# Reading a Nanobody Interface One Substitution at a Time

Target, ribosomal protein S18 acetylase RimI-like enzyme from Actinomycetes: MLARVPPIRPARRDDVERMRAIERAAGEMFRPLGMDLVADDEPLPAAHIQKFVDDDRAWVAEVDGTVAGYLLAAVVDGEGHVEQVSVDPAFAGRRIGAALVEHAASRYGDLTLTTFRDVAWNGPYYERLGFRWSDDDEIGPELRAVREAERAHGLDRWPRGCMRRPSVPGATLAP

Parent sequence, a nanobody, with each chain numbered straight through from its first residue: EVQLVESGGGVVQPGGSLRLSCVASRIDISYTRMAWYRQTPGNQRDWLATISRRGTLTYADSVKGRFTVSRDNAKNTVYLQMNSLRPEDTALYYCRDFNSEYWGQGTLVTVSS

The two are predicted to dock like this:
């Protein structure tokens, strides 16, 4: 069956609790990997997510009237940064994450994110979406501060890094 | 529209101290990343320090040990405590919410004898 691109829309304030539920459900996928710190991590507070919503930096994917995934964006070192992208595991395999990332790219151009190197739905997944790993000298001071906060939270117990997706991948698509 | 208003700058002798304030309006700084920068004429803004969503403090090497960031959510305010000031700390100082493109007017710090 050909993949259908789900509708992407701006998040609304009444989506916030559903977005938090998606984050809890997505986090449980890490538990079988022994990554209990990640699985037990609380979703962002509702008030924090509401700020992204109010600032027009949050989007959701709907499938048959149900919010199935979301993305939060920020600007870090002058580039779009995927603060969070999560898909309800019950809706896996429908290219929801790809649609959300592509929507963010259409808004911001180049994108950065931080992720685990070896988790199948993290680093390897983002590589298939056109992200590449950033070397240390490619990371600006704001993104470095993000990484320091993640390290302080204990996330570097597992290999982790920064990735970047250029807005014109491969230069062969230049207009 | 988001507004960030820096204050507390002034003239101080080397070795002195100043406390800068950044008062935010139209955003709630609770659980957001806030940062301090400085700029000298003809140069790019230099990142100095960040307070993360969870309260993690990160500093540039040039100011580590001398500058401290703190946040008062009830007053929607971020502070930069600057101690052991040096002439090279003379600059226009800015705060920023990582979530916005807004830069305020800044507050001038001059360190001279």
């Amino acid at each position: 069956m050909l993949a259908r691109v789900p509708p992407i829309r701006p998040a609304r304030r009444d989506d916030v609790e559903r977005m938090r539920a998606i984050e809890r459900a997505a986090g449980e996928m890490f538990r079988p990997l022994g990554m209990d710190l990640v699985a037990d991590d609380e979703p962002l507070p509702a008030a924090h997510i509401q700020k992204f919503v109010d600032d027009d930096r949050a989007w959701v994917a709907e499938v048959d009237g149900t919010v199935a995934g979301y993305l939060l964006a920020a600007v870090v070192d002058g580039e779009g940064h995927v603060e969070q992208v999560s898909v309800d595991p019950a809706f896996a395999g429908r290219r929801i994450g790809a649609a959300l990332v592509e929507h963010a790219a259409s808004r911001y151009g180049d994108l950065t994110l931080t992720t685990f190197r070896d988790v199948a739905w993290n680093g390897p997944y983002y590589e298939r979406l056109g992200f590449r790993w950033s070397d240390d000298d490619e990371i600006g001071p704001e993104l470095r501060a993000v990484r320091e906060a993640e390290r302080a939270h204990g996330l570097d117990r597992w290999p982790r890094g920064c990735m970047r997706r250029p807005s014109v991948p491969g230069a062969t698509l230049a207009p | 529209e988001v507004q960030l208003v820096e204050s507390g700058g002034g003239v101080v002798q080397p070795g002195g101290s100043l406390r800068l304030s950044c008062v935010a309006s139209r955003i709630d700084i609770s659980y957001t990343r806030m940062a301090w920068y400085r700029q000298t004429p003809g140069n790019q803004r230099d990142w100095l320090a960040t307070i993360s969503r969870r309260g993690t403090l990160t500093y540039a090497d040039s100011v580590k040990g001398r500058f401290t960031v703190s946040r008062d959510n009830a007053k929607n305010t971020v502070y930069l405590q600057m101690n052991s000031l040096r002439p090279e700390d003379t600059a226009l100082y800015y705060c920023r919410d990582f979530n916005s493109e807004y830069w305020g007017q800044g507050t001038l710090v001059t360190v001279s004898s």

The structures and binding effects described here are all computed predictions, not experimental findings.

## 1. R33N

Q: Determine whether binding rises after R33N.

A: No, it is predicted to fall. In the parent sequence, the binder's R33, in CDR1, forms a salt bridge with the target's E83, on a strand. Asparagine has no charge, so the likely reason is the loss of that ion pair. The model gives no reliable placement for N33, so its new contacts are unknown. A mutant replaces the parent sequence only when its predicted binding is better, so R33 stays.

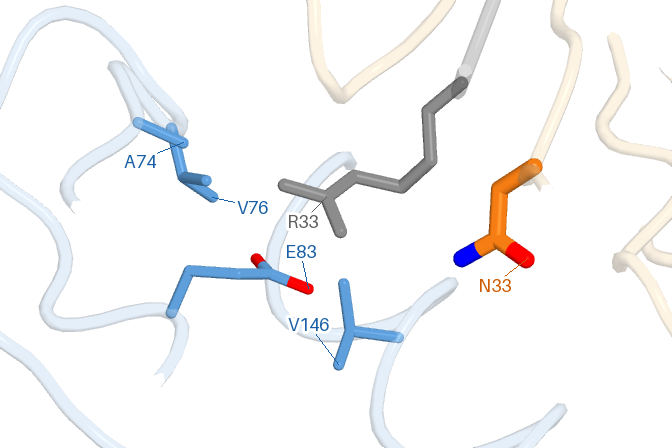
R33N in close-up, with target residues A74, V76, E83 and V146 in blue, the old side chain in gray and the new one in orange. Dashes in these pictures mark polar contacts in a single prediction; the text follows the consensus of the predictions, so the two can differ.

## 2. R53S

Q: Estimate whether R53S improves, impairs, or maintains binding.

A: It likely impairs binding, according to the model. The binder's R53, in CDR2, packs against the target's L44 and pairs with E83 through a salt bridge. Serine is short and uncharged, so it probably can't replace either contact. The mutant's own pose is too uncertain to show what S53 does instead. The parent sequence keeps R53.

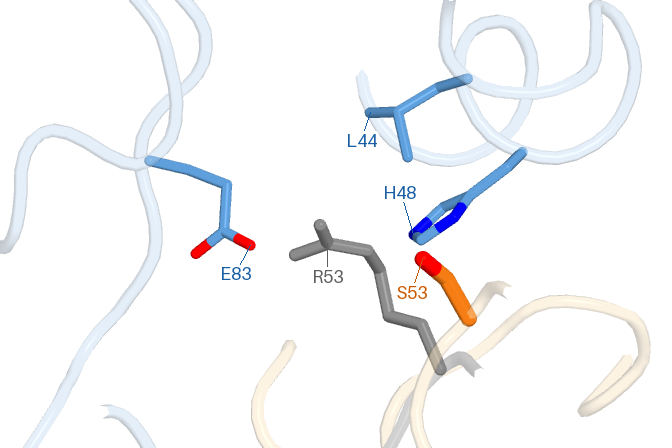
R53S in close-up, with target residues L44, H48 and E83.

## 3. Y31D and T56L

Q: Tag the Y31D, T56L variant with one of: better, worse, tie.

A: Worse, by prediction. In the parent sequence, the binder's Y31 (CDR1) packs on the target's P45 and H48, and its backbone hydrogen-bonds to H48. T56 (CDR2) rests on two small helix residues of the target, A149 and A152. Leucine is larger than threonine and may fit less well there, but the two substitutions arrive together and neither can be blamed alone. The mutant's contacts can't be read with confidence, and the parent sequence is unchanged.

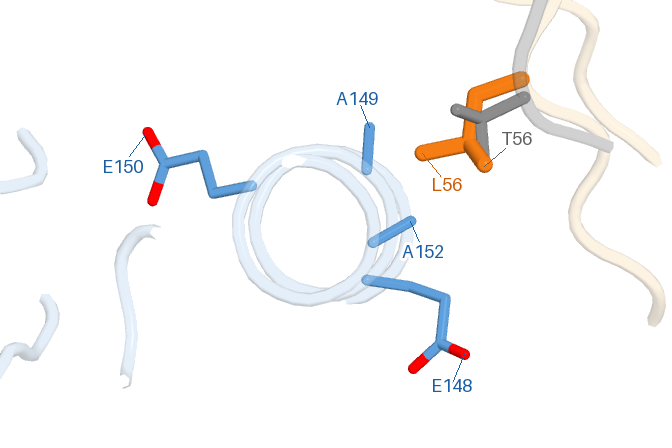
T56L in close-up, laid onto the earlier design's pose, with target residues E148, A149, E150 and A152.

## 4. S30N and T56I

Q: Does the pair S30N and T56I reduce the binder's affinity for the target?

A: Yes, the model expects it to. The binder's S30, in CDR1, makes only slight contact with the target's H48, so it has little to lose. T56 has more at stake, since it packs on A149 and A152. Isoleucine is bulkier than threonine, which may matter beside those alanines, though this pair can't separate the two effects. No dependable pose is available for the mutant, and both substitutions are dropped.

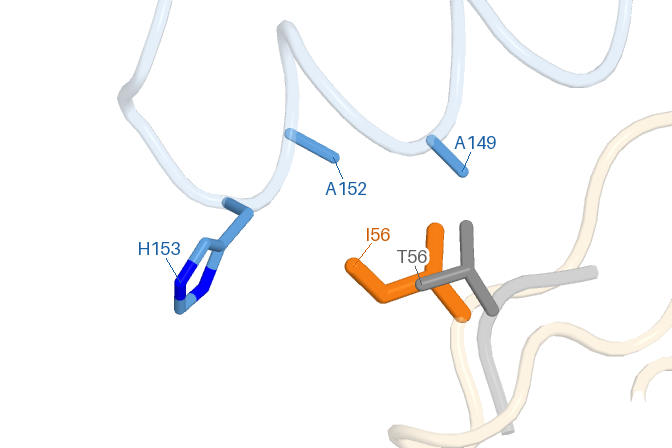
T56I in close-up, with target residues A149, A152 and H153.

## 5. R96E and N99Q

Q: Do R96E and N99Q together strengthen the binding of the binder to the target?

A: No, binding is predicted to get weaker. Both positions are in CDR3. The binder's R96 forms a salt bridge with the target's E142, while the backbone of N99 hydrogen-bonds to R57. R96E puts a negative charge where a positive one met a glutamate, so repulsion is a plausible cause. N99Q could also contribute, and the model doesn't settle on contacts for either new residue. The parent sequence stands.

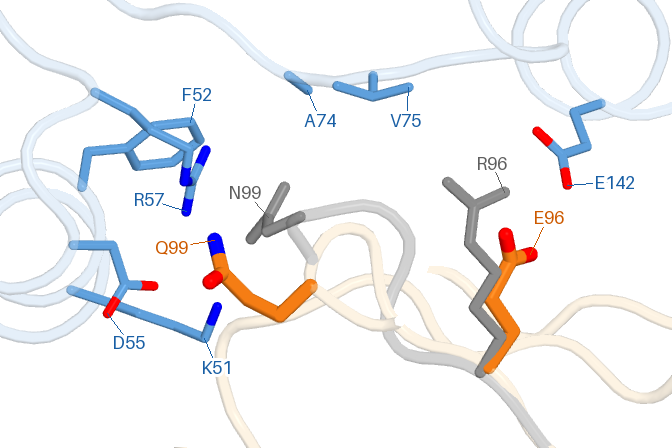
R96E and N99Q in close-up, laid onto the earlier design's pose, with target residues K51, F52, D55, R57, A74, V75 and E142.

## 6. T50S and R96K

Q: Is the T50S, R96K mutant something you'd regret ordering, binding-wise?

A: Probably; its predicted binding gets worse. The binder's T50, in CDR2, packs on the target's A145, and serine offers slightly less surface for that. R96 pairs with E142. Lysine keeps the positive charge, so charge alone doesn't account for the drop. Which substitution matters more is open, and the modelled pose is too unsure to help. Neither is carried forward.

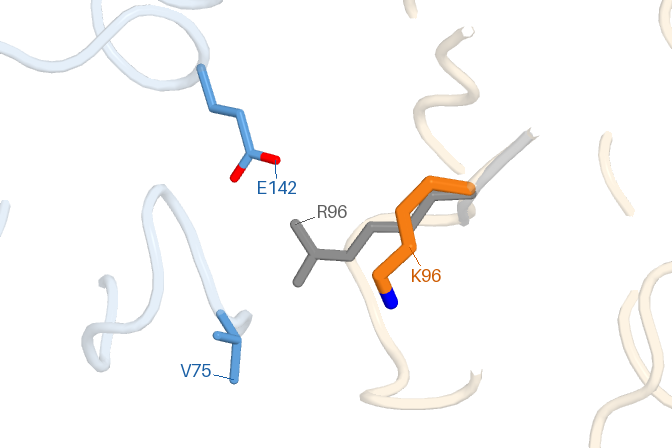
R96K in close-up, laid onto the earlier design's pose, with target residues V75 and E142.

## 7. D28V and R96K

Q: Determine whether binding rises after D28V and R96K.

A: No, the prediction is that it falls. The binder's D28, in CDR1, has no steady contact with the target in the parent sequence, whereas R96 holds its salt bridge to E142. R96K has now appeared in two weaker mutants with different partners. That makes it a suspect, but it has not been tested alone. The new contacts remain unresolved, and the parent sequence keeps D28 and R96.

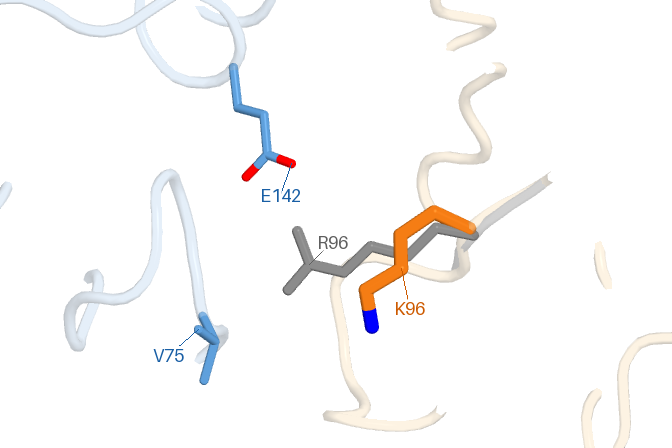
R96K in close-up, laid onto the earlier design's pose, with target residues V75 and E142.

## 8. S52I

Q: Estimate whether S52I improves, impairs, or maintains binding.

A: It likely impairs binding, in the model's view. The binder's S52, in CDR2, only grazes the target's A149, so no important contact is obviously lost. Isoleucine is much larger than serine, and crowding is one possible explanation. Without a trustworthy pose for I52, that stays a guess. Serine remains in the parent sequence.

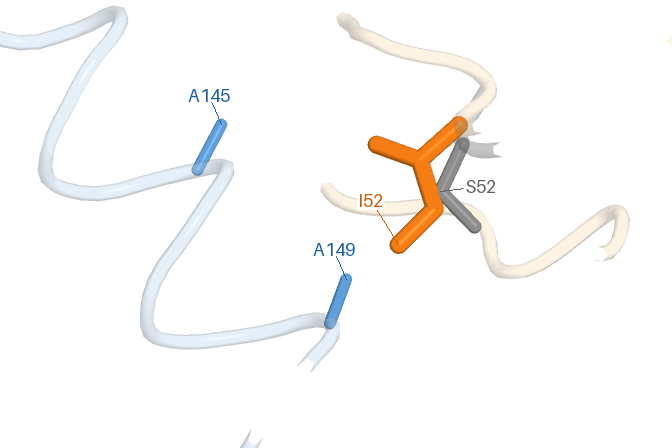
S52I in close-up, laid onto the earlier design's pose, with target residues A145 and A149.

## 9. T58F

Q: Tag the T58F variant with one of: better, worse, tie.

A: Worse, as predicted. The binder's T58, in CDR2, packs on A145 and E148 of a target helix. Phenylalanine is far bigger than threonine, so it may not fit the space threonine fills. Where F58 would settle is not clear from the model. T58 is kept.

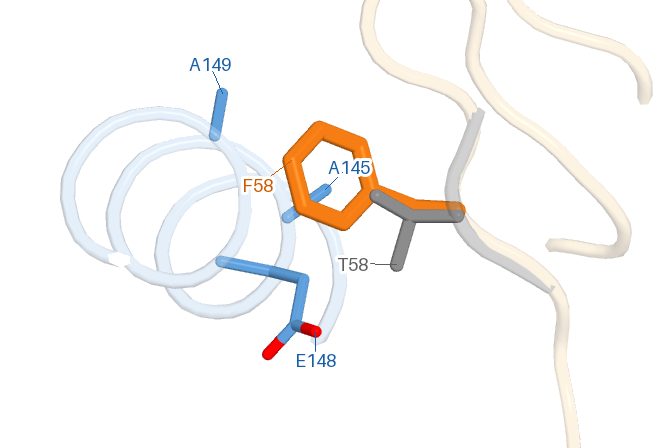
T58F in close-up, laid onto the earlier design's pose, with target residues A145, E148 and A149.

## 10. T58N

Q: Does T58N reduce the binder's affinity for the target?

A: Yes, the computed affinity drops. This substitution tests the same contacts with the target's A145 and E148, but with a side chain much closer to threonine in size. Asparagine is more polar and lacks threonine's methyl group, which probably makes it a poorer partner for the alanine. Its actual contacts can't be assigned with any certainty. The parent sequence still carries T58.

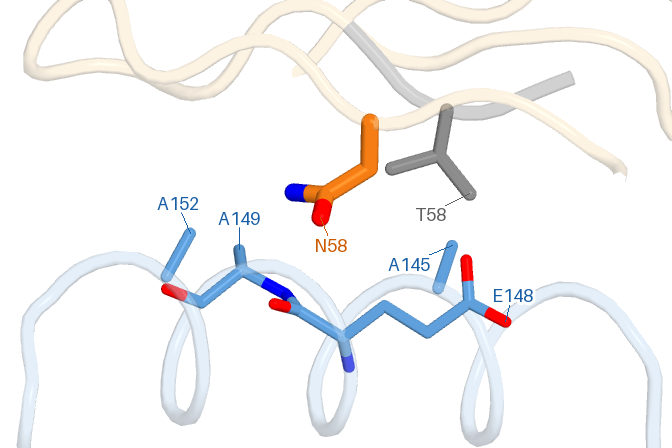
T58N in close-up, with target residues A145, E148, A149 and A152.

## 11. T32D

Q: Does T32D strengthen the binding of the binder to the target?

A: Yes, it is predicted to strengthen binding. The binder's T32, in CDR1, packs on the target's K51, a helix residue. D32 instead forms a salt bridge with K51, and this new pairing of opposite charges is the likely source of the gain.

Nearby contacts shift too. The backbone of D28 now hydrogen-bonds to K51, and N99 hydrogen-bonds to H48. In exchange, I27 no longer packs on K51, and Y31 loses both its packing on P45 and its backbone hydrogen bond to H48. T32D joins the parent sequence.

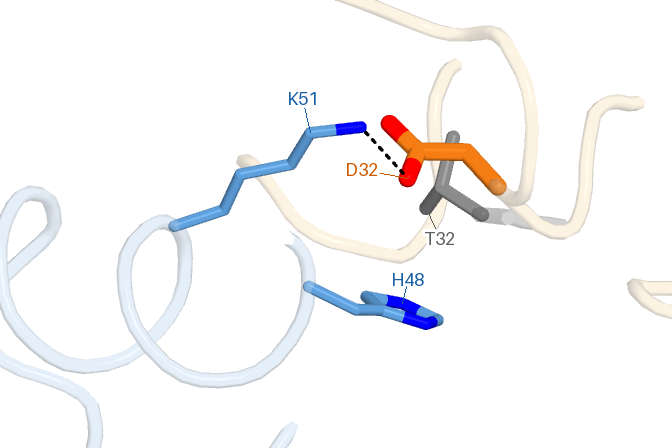
T32D in close-up, with target residues H48 and K51.

## 12. D28S

Q: Is D28S something you'd regret ordering, binding-wise?

A: Not really; predicted binding is about the same. In the current parent sequence, the binder's D28 reaches the target's K51 through a backbone hydrogen bond, and S28 makes the same bond. Because the backbone makes this contact, the change of side chain probably matters little. Y31 also packs on H48 in this mutant, with no clear benefit. D28 stays for now.

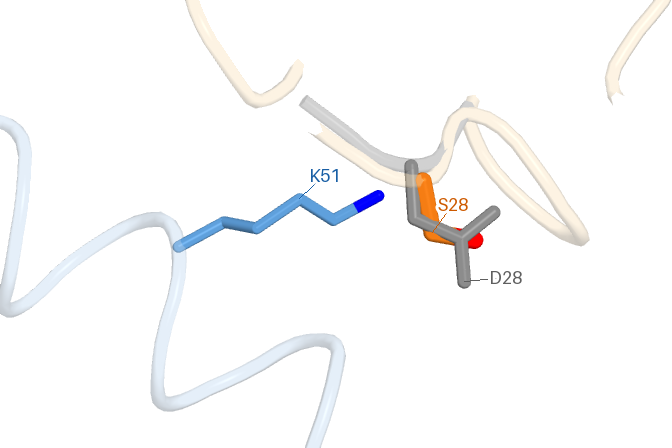
D28S in close-up, with target residue K51.

## 13. T56W

Q: Determine whether binding rises after T56W.

A: No, it is predicted to fall, and by a large margin. The binder's T56 packs on the target's A149 and A152. Tryptophan is the largest side chain of all, so a clash with this closely packed helix surface is a reasonable inference. The model can't place W56 confidently enough to confirm it. This time the substitution is alone, so the loss belongs to position 56. The parent sequence keeps threonine.

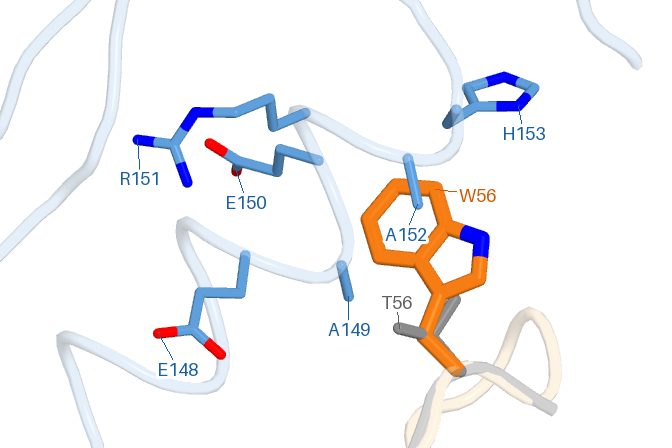
T56W in close-up, laid onto the earlier design's pose, with target residues E148, A149, E150, R151, A152 and H153.

## 14. F98W

Q: Estimate whether F98W improves, impairs, or maintains binding.

A: It likely impairs binding, the model suggests. The binder's F98, in CDR3, packs on the target's E142. W98 keeps that contact and adds V146, while the binder's R33 loses its own packing on V146. On balance, one residue seems to take over a contact from another, which doesn't explain the weaker prediction. F98 remains.

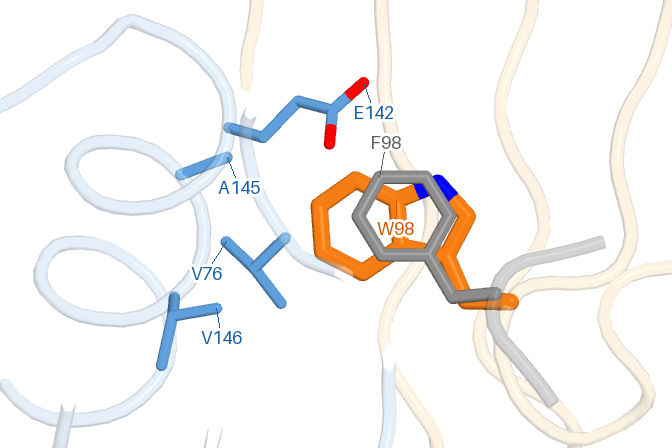
F98W in close-up, with target residues V76, E142, A145 and V146.

## 15. D28S and N99V

Q: Tag the D28S, N99V variant with one of: better, worse, tie.

A: Better, and the predicted gain is large. S28 keeps the backbone hydrogen bond to the target's K51. At position 99, asparagine hydrogen-bonds to H48, packs on F52 and makes a backbone hydrogen bond to R57. V99 gives up the bond to H48, keeps the other two contacts and adds packing on K51.

D28S alone made almost no difference in this same parent sequence, so most of the gain points to N99V. A nonpolar side chain probably suits the aromatic F52 better. Both substitutions enter the parent sequence.

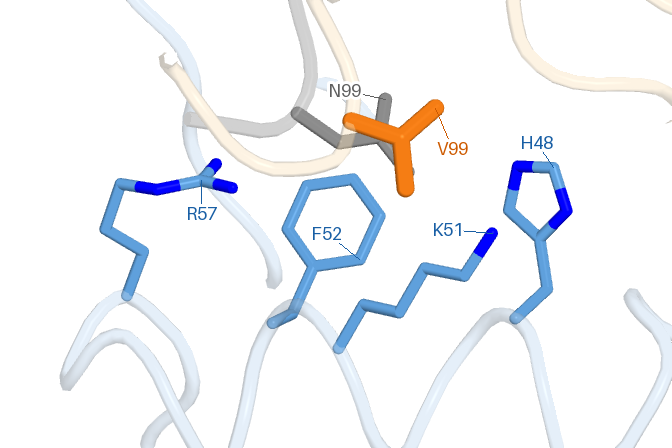
N99V in close-up, with target residues H48, K51, F52 and R57.

## 16. R53H

Q: Does R53H reduce the binder's affinity for the target?

A: Yes, and the predicted drop is large. In the current parent sequence, the binder's R53 packs on the target's L44. H53 leaves L44 and packs on P45 and H48 instead. Histidine is shorter than arginine and mostly uncharged at neutral pH, so it is probably a poor stand-in, much as serine was. Arginine stays.

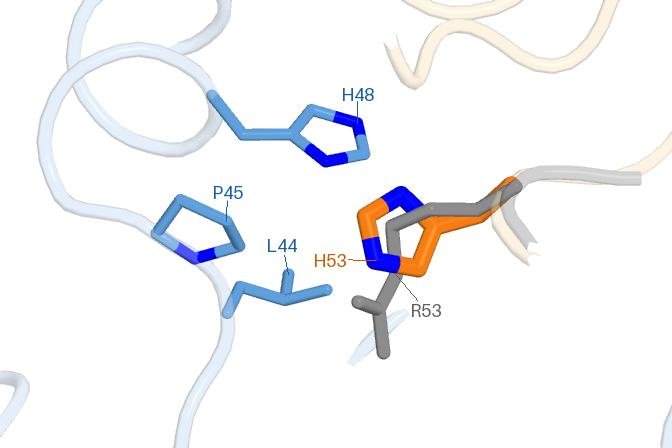
R53H in close-up, with target residues L44, P45 and H48.

## 17. F98W, in the updated parent sequence

Q: Does F98W strengthen the binding of the binder to the target now that S28 and V99 are in place?

A: No, binding is again predicted to get weaker. W98 keeps the packing of F98 on the target's E142 and adds V76 and V146. The binder's W47 also gains contact with E142, though T50 lets go of A145. More packing overall goes with a poorer prediction, and the contacts don't show why. F98 is retained.

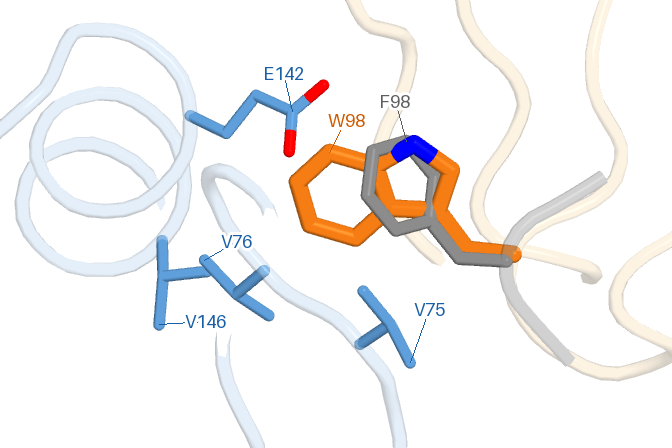
F98W in close-up, with target residues V75, V76, E142 and V146.

## 18. Y31D

Q: Is Y31D something you'd regret ordering, binding-wise?

A: No, it is predicted to improve binding. The binder's Y31 has only a faint contact with the target's H48 in this parent sequence, and D31 has much the same. The contacts therefore don't explain the gain. Y31D was also part of a weaker mutant with T56L, but that was in the original parent sequence, where Y31 had more contacts to lose. Y31D is carried forward.

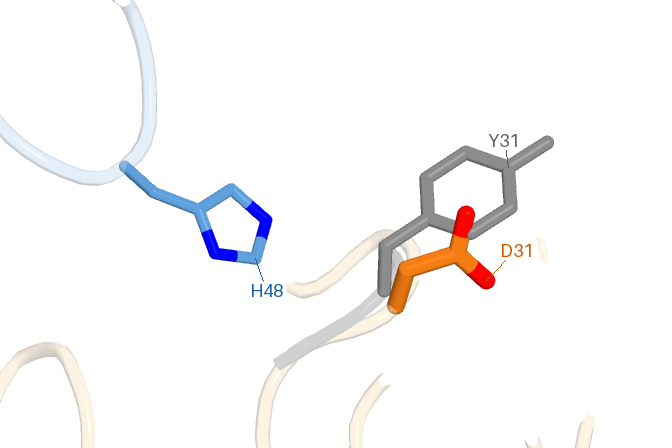
Y31D in close-up, with target residue H48.

## The final sequence

The best mutant carries D28S, Y31D, T32D and N99V, and its binding is predicted to be far better than that of the starting nanobody.

Final sequence: EVQLVESGGGVVQPGGSLRLSCVASRISISDDRMAWYRQTPGNQRDWLATISRRGTLTYADSVKGRFTVSRDNAKNTVYLQMNSLRPEDTALYYCRDFVSEYWGQGTLVTVSS

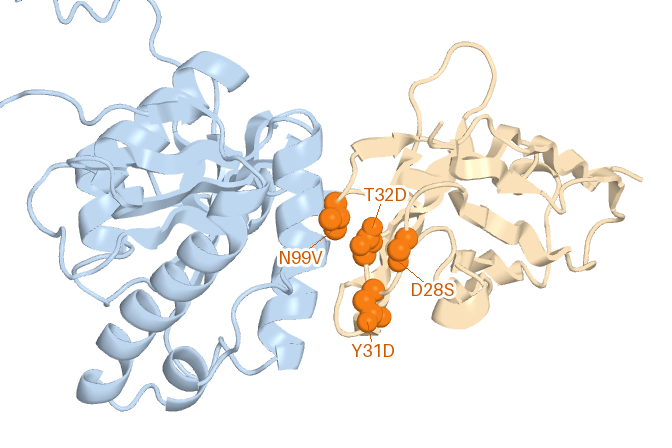
The whole final complex, with the target in pale blue, the binder in pale orange and the side chains that differ from the start shown as orange spheres.

## What this target wants from a binder

The predictions favor charges matched to the target's own. On the binder, position 32 wants a negative side chain to meet the target's K51, and position 33 wants arginine to face E83. Arginine is also favored at 53, where serine and histidine both look worse. R96 pairs with E142, and its replacements with glutamate or lysine came only in weaker pairs, so keeping arginine is sensible but not proven. R54, with its salt bridge to D41, was never varied.

Against the helix carrying A145, A149 and A152, the predictions favor modest side chains. Threonine at 58 beats both a bulky and a more polar replacement. Threonine at 56 is far better than tryptophan, while leucine and isoleucine there were tested only alongside other changes. Serine at 52 is preferred to isoleucine.

In CDR3, a small nonpolar residue at 99 suits the surface around K51 and F52, and phenylalanine at 98 is favored over tryptophan even though tryptophan touches more of the target. Position 28 tolerates serine or aspartate, since its backbone makes the contact. Aspartate at 31 helps in the later parent sequence, for reasons the contacts leave open.

What to avoid, on these predictions, is losing the arginines at 33 and 53, forcing bulk against the alanine-lined helix, and assuming that more contacts mean tighter binding.